Side-chain substitutions at a nanobody interface with Cas2

The target is the CRISPR-associated endoribonuclease Cas2 from Bacillaceae. Its site combines helices, strands and loops, with hydrophobic side chains and exposed backbone among charged residues.

Target sequence: MRSEMLQRKYYLICYDIENTKKRNKLAKWLLNYGIRVQKSVFEAYLSERDLEEMMQGAKPFIENGDSLRVYELTSEAYRNKRVIGEQLDYLPWENVII

Starting nanobody: QVQLVESGGGSVQAGGSLRLSCAASGNTDRIRTMGWFRQGPGKEREGVASIFLTFGIAYYTDSVKGRFTISQDNAKNTIYLQMNSLKPEDTAMYFCAGSLKYDQDWSNPENYDYWGRGTQVTVSS

Backbone model:
């Protein structure tokens, strides 16, 4: 059974927040939704409902001159990313039983 | 409102294998991380292995790397710990834990919101 409100998509979440306390609180909030891949960049796999919840909860941390951007990625775009430098260790496929 | 139930513990001789299971029930849609901790007699609870659900990123403490494998079955809301080449030092109560966050400080018990009752693993010489 599948609802369009429950269908999940990949997102790239990027922010530029000047105040250090608010920046840290936003990052902690975002850990509820995605993995932190760079200091101010998260990757998430969310339903539309969870995305809206994430964005509403982020609003208190956004002040004048700050921004948070969300880009939807297709599954192919997410899968085909390329990385130079340090990257997260993914399990071999046999360790993720889907 | 999440319940974690471990199973699969028991007694084995050194060199043997066991597979632990942890089934999650209740409001599990917000669980981001699940993992295994263990506590031996007179010792503090220590992280063994953890996995970021959905993304499949796993972490292990050094003493179990190459011997233990964490895995997940999303259809059953269950994670597993395959323990091979067991040593007497692995003897402990093993606890399943769940977190509402993808926190990379994976071995800190304070980052976990839900805990099972534990299952005993005993490895004899």
């Amino acid at each position: 059974m599948r609802s369009e409100m429950l269908q999940r998509k990949y997102y790239l979440i990027c922010y530029d927040i000047e105040n250090t306390k608010k920046r840290n609180k936003l990052a902690k909030w975002l850990l509820n939704y995605g993995i932190r891949v760079q200091k101010s960049v998260f990757e998430a796999y969310l339903s539309e409902r969870d995305l809206e919840e994430m964005m509403q909860g982020a609003k208190p941390f956004i002040e004048n001159g700050d921004s948070l951007r969300v880009y939807e990625l297709t599954s192919e775009a997410y899968r085909n990313k390329r990385v130079i430098g340090e990257q997260l260790d993914y399990l071999p496929w046999e360790n993720v039983i889907i | 409102q999440v319940q974690l139930v471990e199973s699969g513990g028991g007694s084995v001789q050194a060199g043997g294998s066991l597979r632990l299971s942890c089934a999650a029930s209740g409001n599990t849609d917000r669980i981001r991380t699940m993992g295994w901790f263990r506590q031996g007699p007179g010792k503090e609870r220590e992280g063994v292995a953890s996995i970021f659900l959905t993304f499949g990123i796993a972490y292990y403490t050094d003493s179990v790397k190459g011997r233990f494998t964490i895995s997940q079955d999303n259809a059953k809301n269950t994670i597993y710990l395959q323990m091979n080449s067991l040593k007497p030092e692995d003897t402990a109560m093993y606890f399943c834990a769940g977190s509402l966050k993808y926190d990379q400080d994976w071995s800190n018990p304070e980052n976990y919101d839900y805990w099972g009752r534990g299952t005993q693993v005993t490895v004899s010489s």

Numbering is sequential along each chain and follows no antibody scheme. Every structure and effect described here comes from prediction rather than measurement. Substituted residues always belong to the nanobody, and the partners they contact to Cas2.

The first candidate has lysine in place of Ile57, threonine of Ala58, lysine of Leu100 and alanine of Pro109. In CDR2, Ile57 rests against Leu88 and Tyr90, and Ala58 against Leu91; in CDR3, Leu100 grazes Leu31 and Asn32, while Pro109 has no steady partner. The calculation disfavors the set. Lys57 only brushes Glu86 and Tyr90, the pose shifts and hydrogen bonds are lost elsewhere, perhaps because hydrophobic packing at 57 steadies the loop.

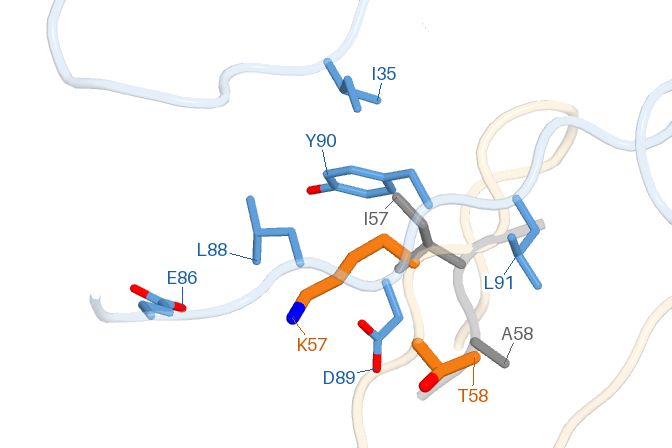
Lysine at 57 and threonine at 58 near Leu88, Tyr90 and Leu91, with old side chains gray, new ones orange and target residues blue. In every panel, a dashed line is a polar contact in that particular model; the description keeps to bonds found in a majority of the models.

The next puts tyrosine in place of CDR1's Arg32, isoleucine of Phe55 and methionine of Tyr102. Arg32 hydrogen-bonds to Asn32's backbone, Phe55 contacts Ile35, Ala44 and Tyr78, and Tyr102 covers Tyr33, Gly34 and Ile35 while pairing backbones with Leu31. This is strongly disfavored. No reliable placement emerges, possibly because two rings around Ile35 disappear together.

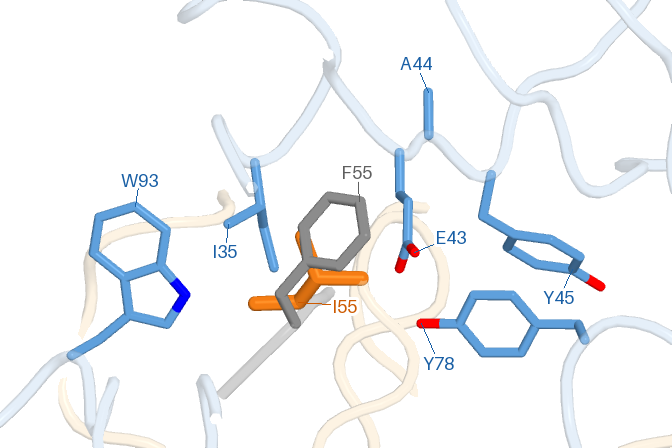
Isoleucine at 55 with target Ile35, Ala44 and Tyr78.

Leucine in place of Ile51 and asparagine of Asp103 alter marginal contacts with Leu91 and Leu31. With them, arginine replaces Phe55, and glycine replaces Lys101, which hydrogen-bonds to Lys28 and Asn32. The calculation heavily disfavors the combination, leaving the pose uncertain. A charge may be costly in Phe55's largely nonpolar surroundings.

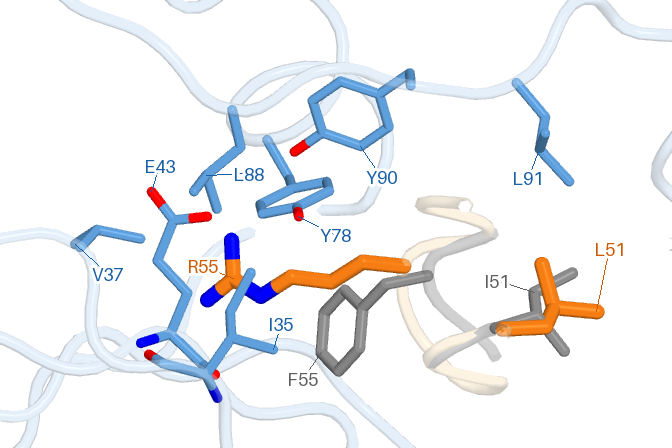
Arginine at 55 and leucine at 51, overlaid on the earlier pose, with target Ile35, Tyr78 and Leu91.

Another candidate carries histidine in place of Phe55, asparagine of Leu100 and leucine of Gly56, whose backbone hydrogen-bonds to that of Leu91. It is disfavored by a wide margin and has no dependable pose. Histidine may be too polar, or the loop may need glycine's flexibility.

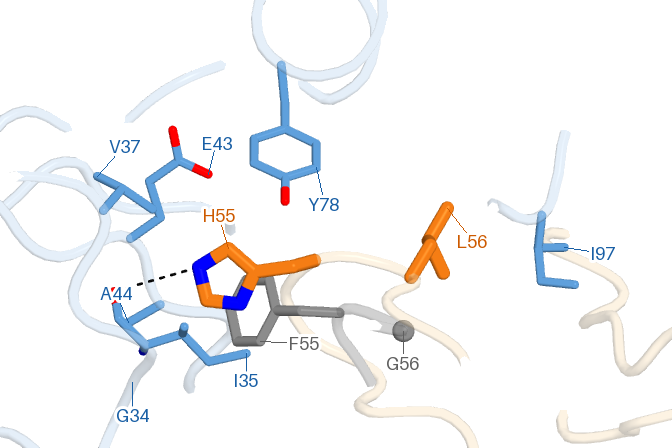
Histidine at 55 and leucine at 56 with target Ile35 and Tyr78.

Valine goes in place of both Phe55 and Ile57, lysine of Tyr102, and histidine of Gln104, which hydrogen-bonds to Arg36's backbone. The result is strongly disfavored. The complex is poorly defined, and the shorter valines plausibly leave hydrophobic surface uncovered.

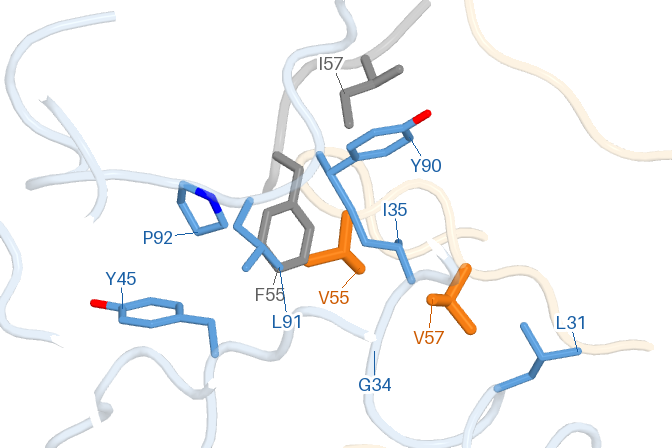
Valines at 55 and 57 with target Ile35 and Tyr90.

Still on the starting design, threonine goes in place of Ala58, beside Leu91, and glutamate in place of both Asp103, which grazes Leu31, and Gln104, the partner of Arg36. The calculation favors this candidate, which becomes the running best. Thr58 keeps Leu91 and hydrogen-bonds to Asp89's backbone, while Glu104 contacts Leu31 and forms a salt bridge with Arg36. Either could explain the gain; Glu103 has no steady partner.

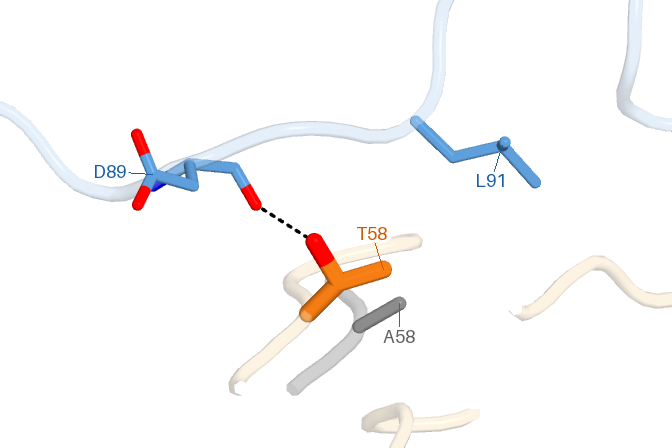
Threonine at 58 with target Asp89 and Leu91.

On this background come tyrosine in place of both Gly56 and Glu104, glutamate of Ile57 and glycine of Tyr102, affecting contacts with Leu91, Arg36, Tyr90 and Ile35 respectively. They are heavily disfavored. With no trustworthy pose, losing the salt bridge and the ring at 102 is only a possible explanation.

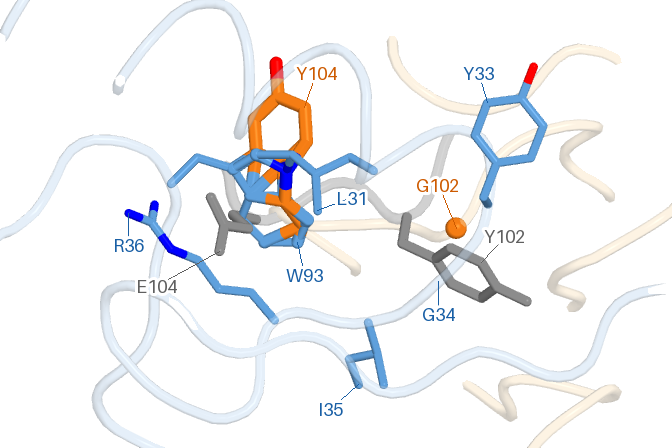
Tyrosine at 104 and glycine at 102 with target Leu31, Ile35 and Arg36.

The following candidate has leucine in place of Thr54, which lies against Tyr45, tryptophan of Phe55, which now also reaches Glu43, and serine of Gly56. The calculation strongly disfavors it. Leu54 keeps Tyr45 and Trp55 adds a hydrogen bond to Tyr78, but the pose shifts, Ile57 leaves Leu88 and Tyr90, and backbone pairing with Asp89 and Leu91 is lost. The added bulk may displace CDR2, costing more than the new contacts return.

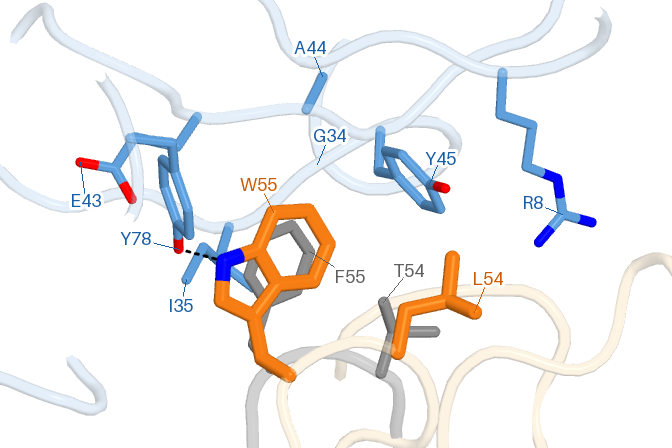
Tryptophan at 55 and leucine at 54 with target Ile35, Tyr45 and Tyr78.

Glycine in place of Phe55, glutamate of Gly56 and arginine of Tyr102 change two contacts with Ile35 and one with Leu91. This too is strongly disfavored, with placement unresolved, perhaps because neither glycine nor arginine covers nonpolar surface as a ring does.

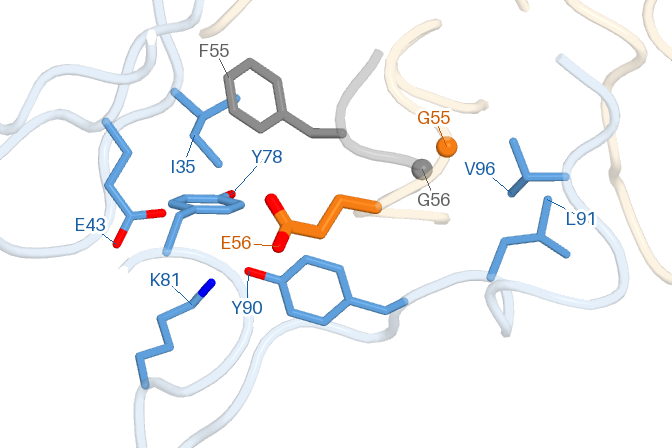
Glycine at 55 and glutamate at 56, overlaid on the earlier pose, with target Ile35 and Leu91.

Arg30 forms salt bridges with Asp50 and Glu53. A candidate with lysine in place of both Arg30 and Ile57, aspartate of Leu100 and phenylalanine of Tyr102 is disfavored. Phe102 preserves tyrosine's contacts, and Lys57 adds a salt bridge to Glu86. However, Lys30 and Asp100 lack steady partners, and the shifted pose drops hydrogen bonds to Lys28, Asn32 and Asp89. These losses probably outweigh the new bridge.

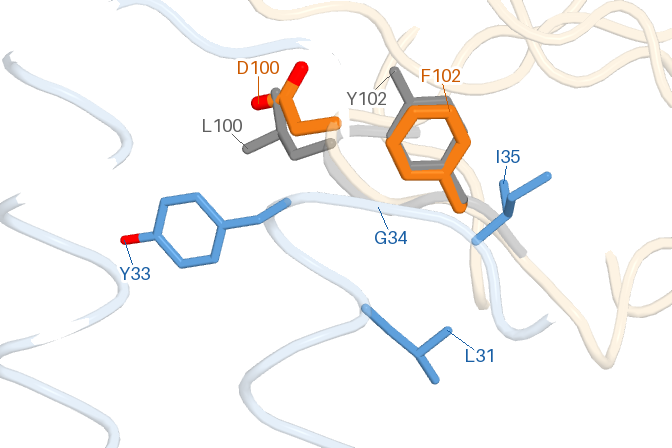
Phenylalanine at 102 and aspartate at 100 with target Leu31, Tyr33 and Ile35.

Next, leucine stands in place of both the salt-bridging Arg30 and the backbone-paired Gly56, isoleucine of Leu100 and tryptophan of Tyr102. The calculation disfavors this by a large margin. No convincing pose remains, so crowding at 56 or 102 cannot be told apart from loss of charge at 30.

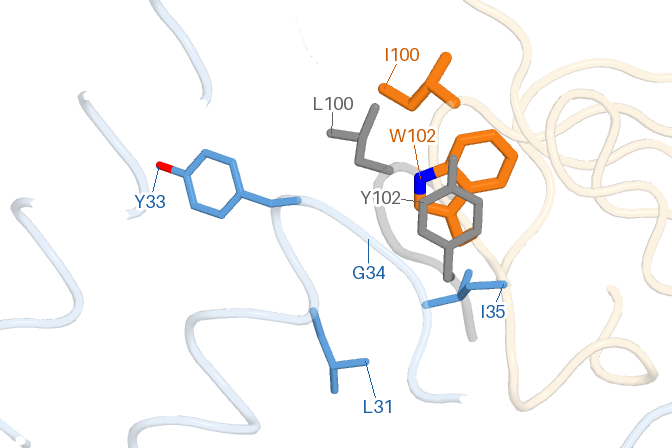
Tryptophan at 102 and isoleucine at 100 with target Leu31, Tyr33 and Ile35.

Proline in place of Phe52, leucine of Phe55 and aspartate of Tyr102 alter residues that all touch Ile35, while phenylalanine replaces Ile57. The set is strongly disfavored and cannot be placed reliably, consistent with a need for aromatic cover around Ile35.

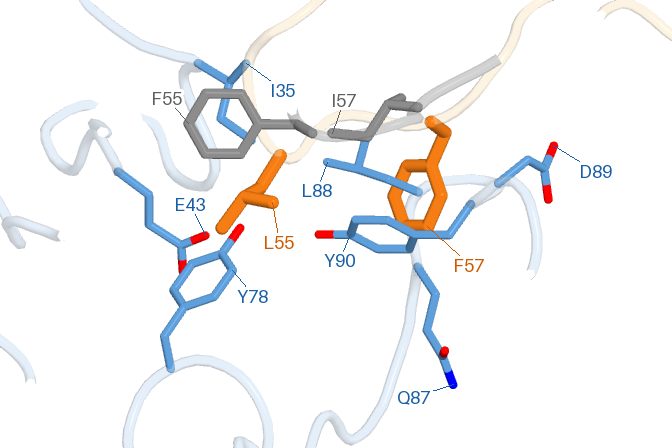
Leucine at 55 and phenylalanine at 57, overlaid on the earlier pose, with target Ile35, Leu88 and Tyr90.

A further candidate has phenylalanine in place of both Ile57 and Leu100, arginine of Tyr102, and aspartate of Thr58, which bonds to Asp89's backbone. It is heavily disfavored. Its geometry is uncertain, though Asp58 might repel Asp89 and arginine may suit the Ile35 surface poorly.

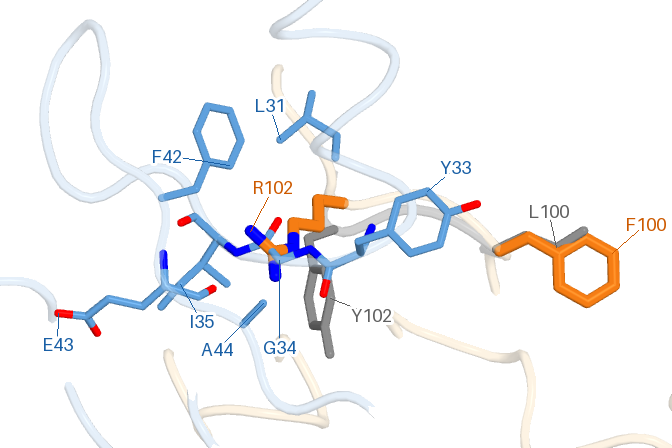
Arginine at 102 and phenylalanine at 100, overlaid on the earlier pose, with target Tyr33 and Ile35.

Serine in place of Arg32, the partner of Asn32, accompanies tyrosine in place of both Gly56 and Ile57, and leucine of Tyr59, which skims Leu88. Again the calculation strongly disfavors the changes and finds no secure pose. Two large rings may obstruct CDR2's approach to the target loop.

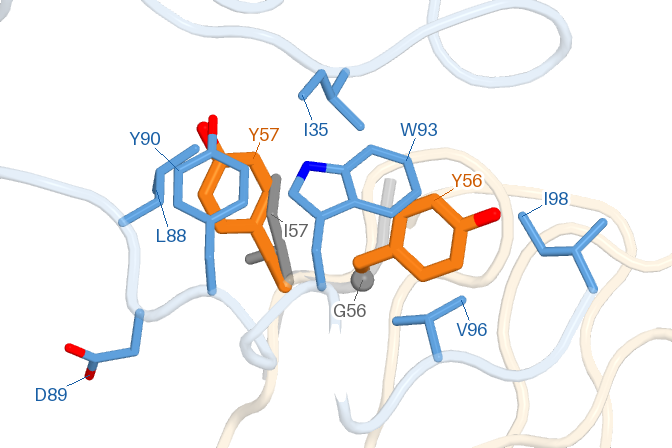
Tyrosines at 56 and 57, overlaid on the earlier pose, with target Leu88 and Tyr90.

Within CDR3, valine goes in place of Ser99, asparagine of Leu100, arginine of Lys101 and phenylalanine of Tyr102. Ser99 has no steady partner, Leu100 grazes Asn32, Lys101 bonds to Lys28 and Asn32, and Tyr102 covers Tyr33 through Ile35. The candidate is favored and becomes the running best. Phe102 retains tyrosine's contacts, suggesting that the hydroxyl is dispensable, while Arg101 touches Asn32 without lysine's hydrogen bonds. The contacts do not explain the gain.

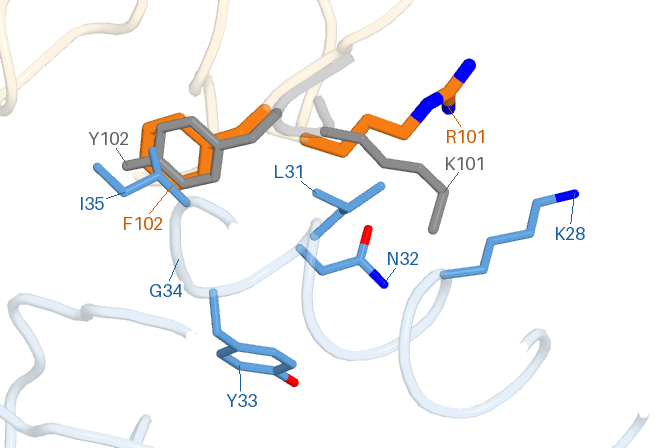
Phenylalanine at 102 and arginine at 101 with target Leu31, Asn32 and Ile35.

Isoleucine in place of Thr54, against Tyr45, is paired with tyrosine in place of Thr58, which in the running best contacts only Leu91. The calculation favors the pair, and both are kept. Ile54 stays on Tyr45, while Tyr58 restores backbone pairing with Asp89 and lies along Asp89, Tyr90 and Leu91. Nanobody Arg32 loses its hydrogen bond, but Ile51, Phe55 and Arg101 gain contacts. Broader packing probably helps, though neither substitution is tested alone.

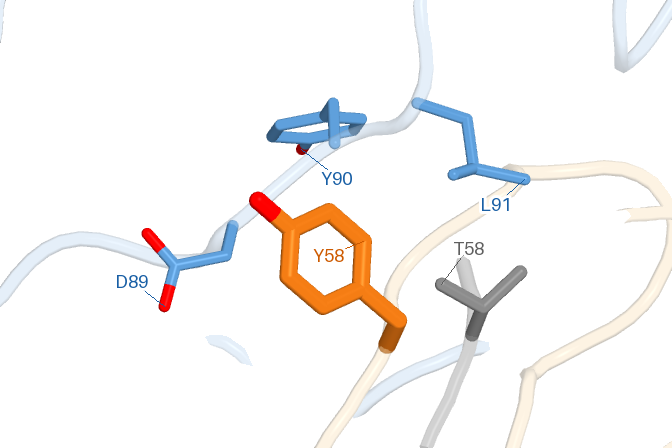
Tyrosine at 58 with target Asp89, Tyr90 and Leu91.

This design is the best overall, strongly favored over the start and with a confidently predicted interface. It carries Ile54, Tyr58, Val99, Asn100, Arg101, Phe102, Glu103 and Glu104.

Final nanobody: QVQLVESGGGSVQAGGSLRLSCAASGNTDRIRTMGWFRQGPGKEREGVASIFLIFGIYYYTDSVKGRFTISQDNAKNTIYLQMNSLKPEDTAMYFCAGVNRFEEDWSNPENYDYWGRGTQVTVSS

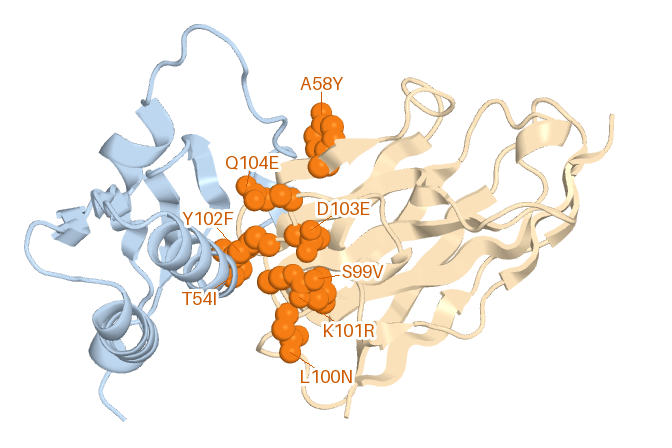
The final complex, with Cas2 pale blue, the nanobody pale orange and side chains that differ from the start as orange spheres.

The predictions favor a binder that surrounds target Ile35 with phenylalanines at 52, 55 and 102, with tyrosine also accommodated at 102. Along the target loop from Leu88 to Leu91, they favor glycine at 56 and tyrosine at 58 for backbone pairing, with hydrophobic Ile57 between them. Around this core, the binder's Ile54 meets Tyr45 and Arg101 meets Leu31, while Glu104 and Arg30 supply complementary charges for target Arg36 and Glu53.

The predictions disfavor every candidate that replaces Phe55, Gly56, Ile57 or Arg30, or exchanges Tyr102 for anything but phenylalanine, although these substitutions always come with others. On that evidence, the things to avoid are charged or small residues at the aromatic positions, and extra bulk or new salt bridges that come at the expense of backbone hydrogen bonds.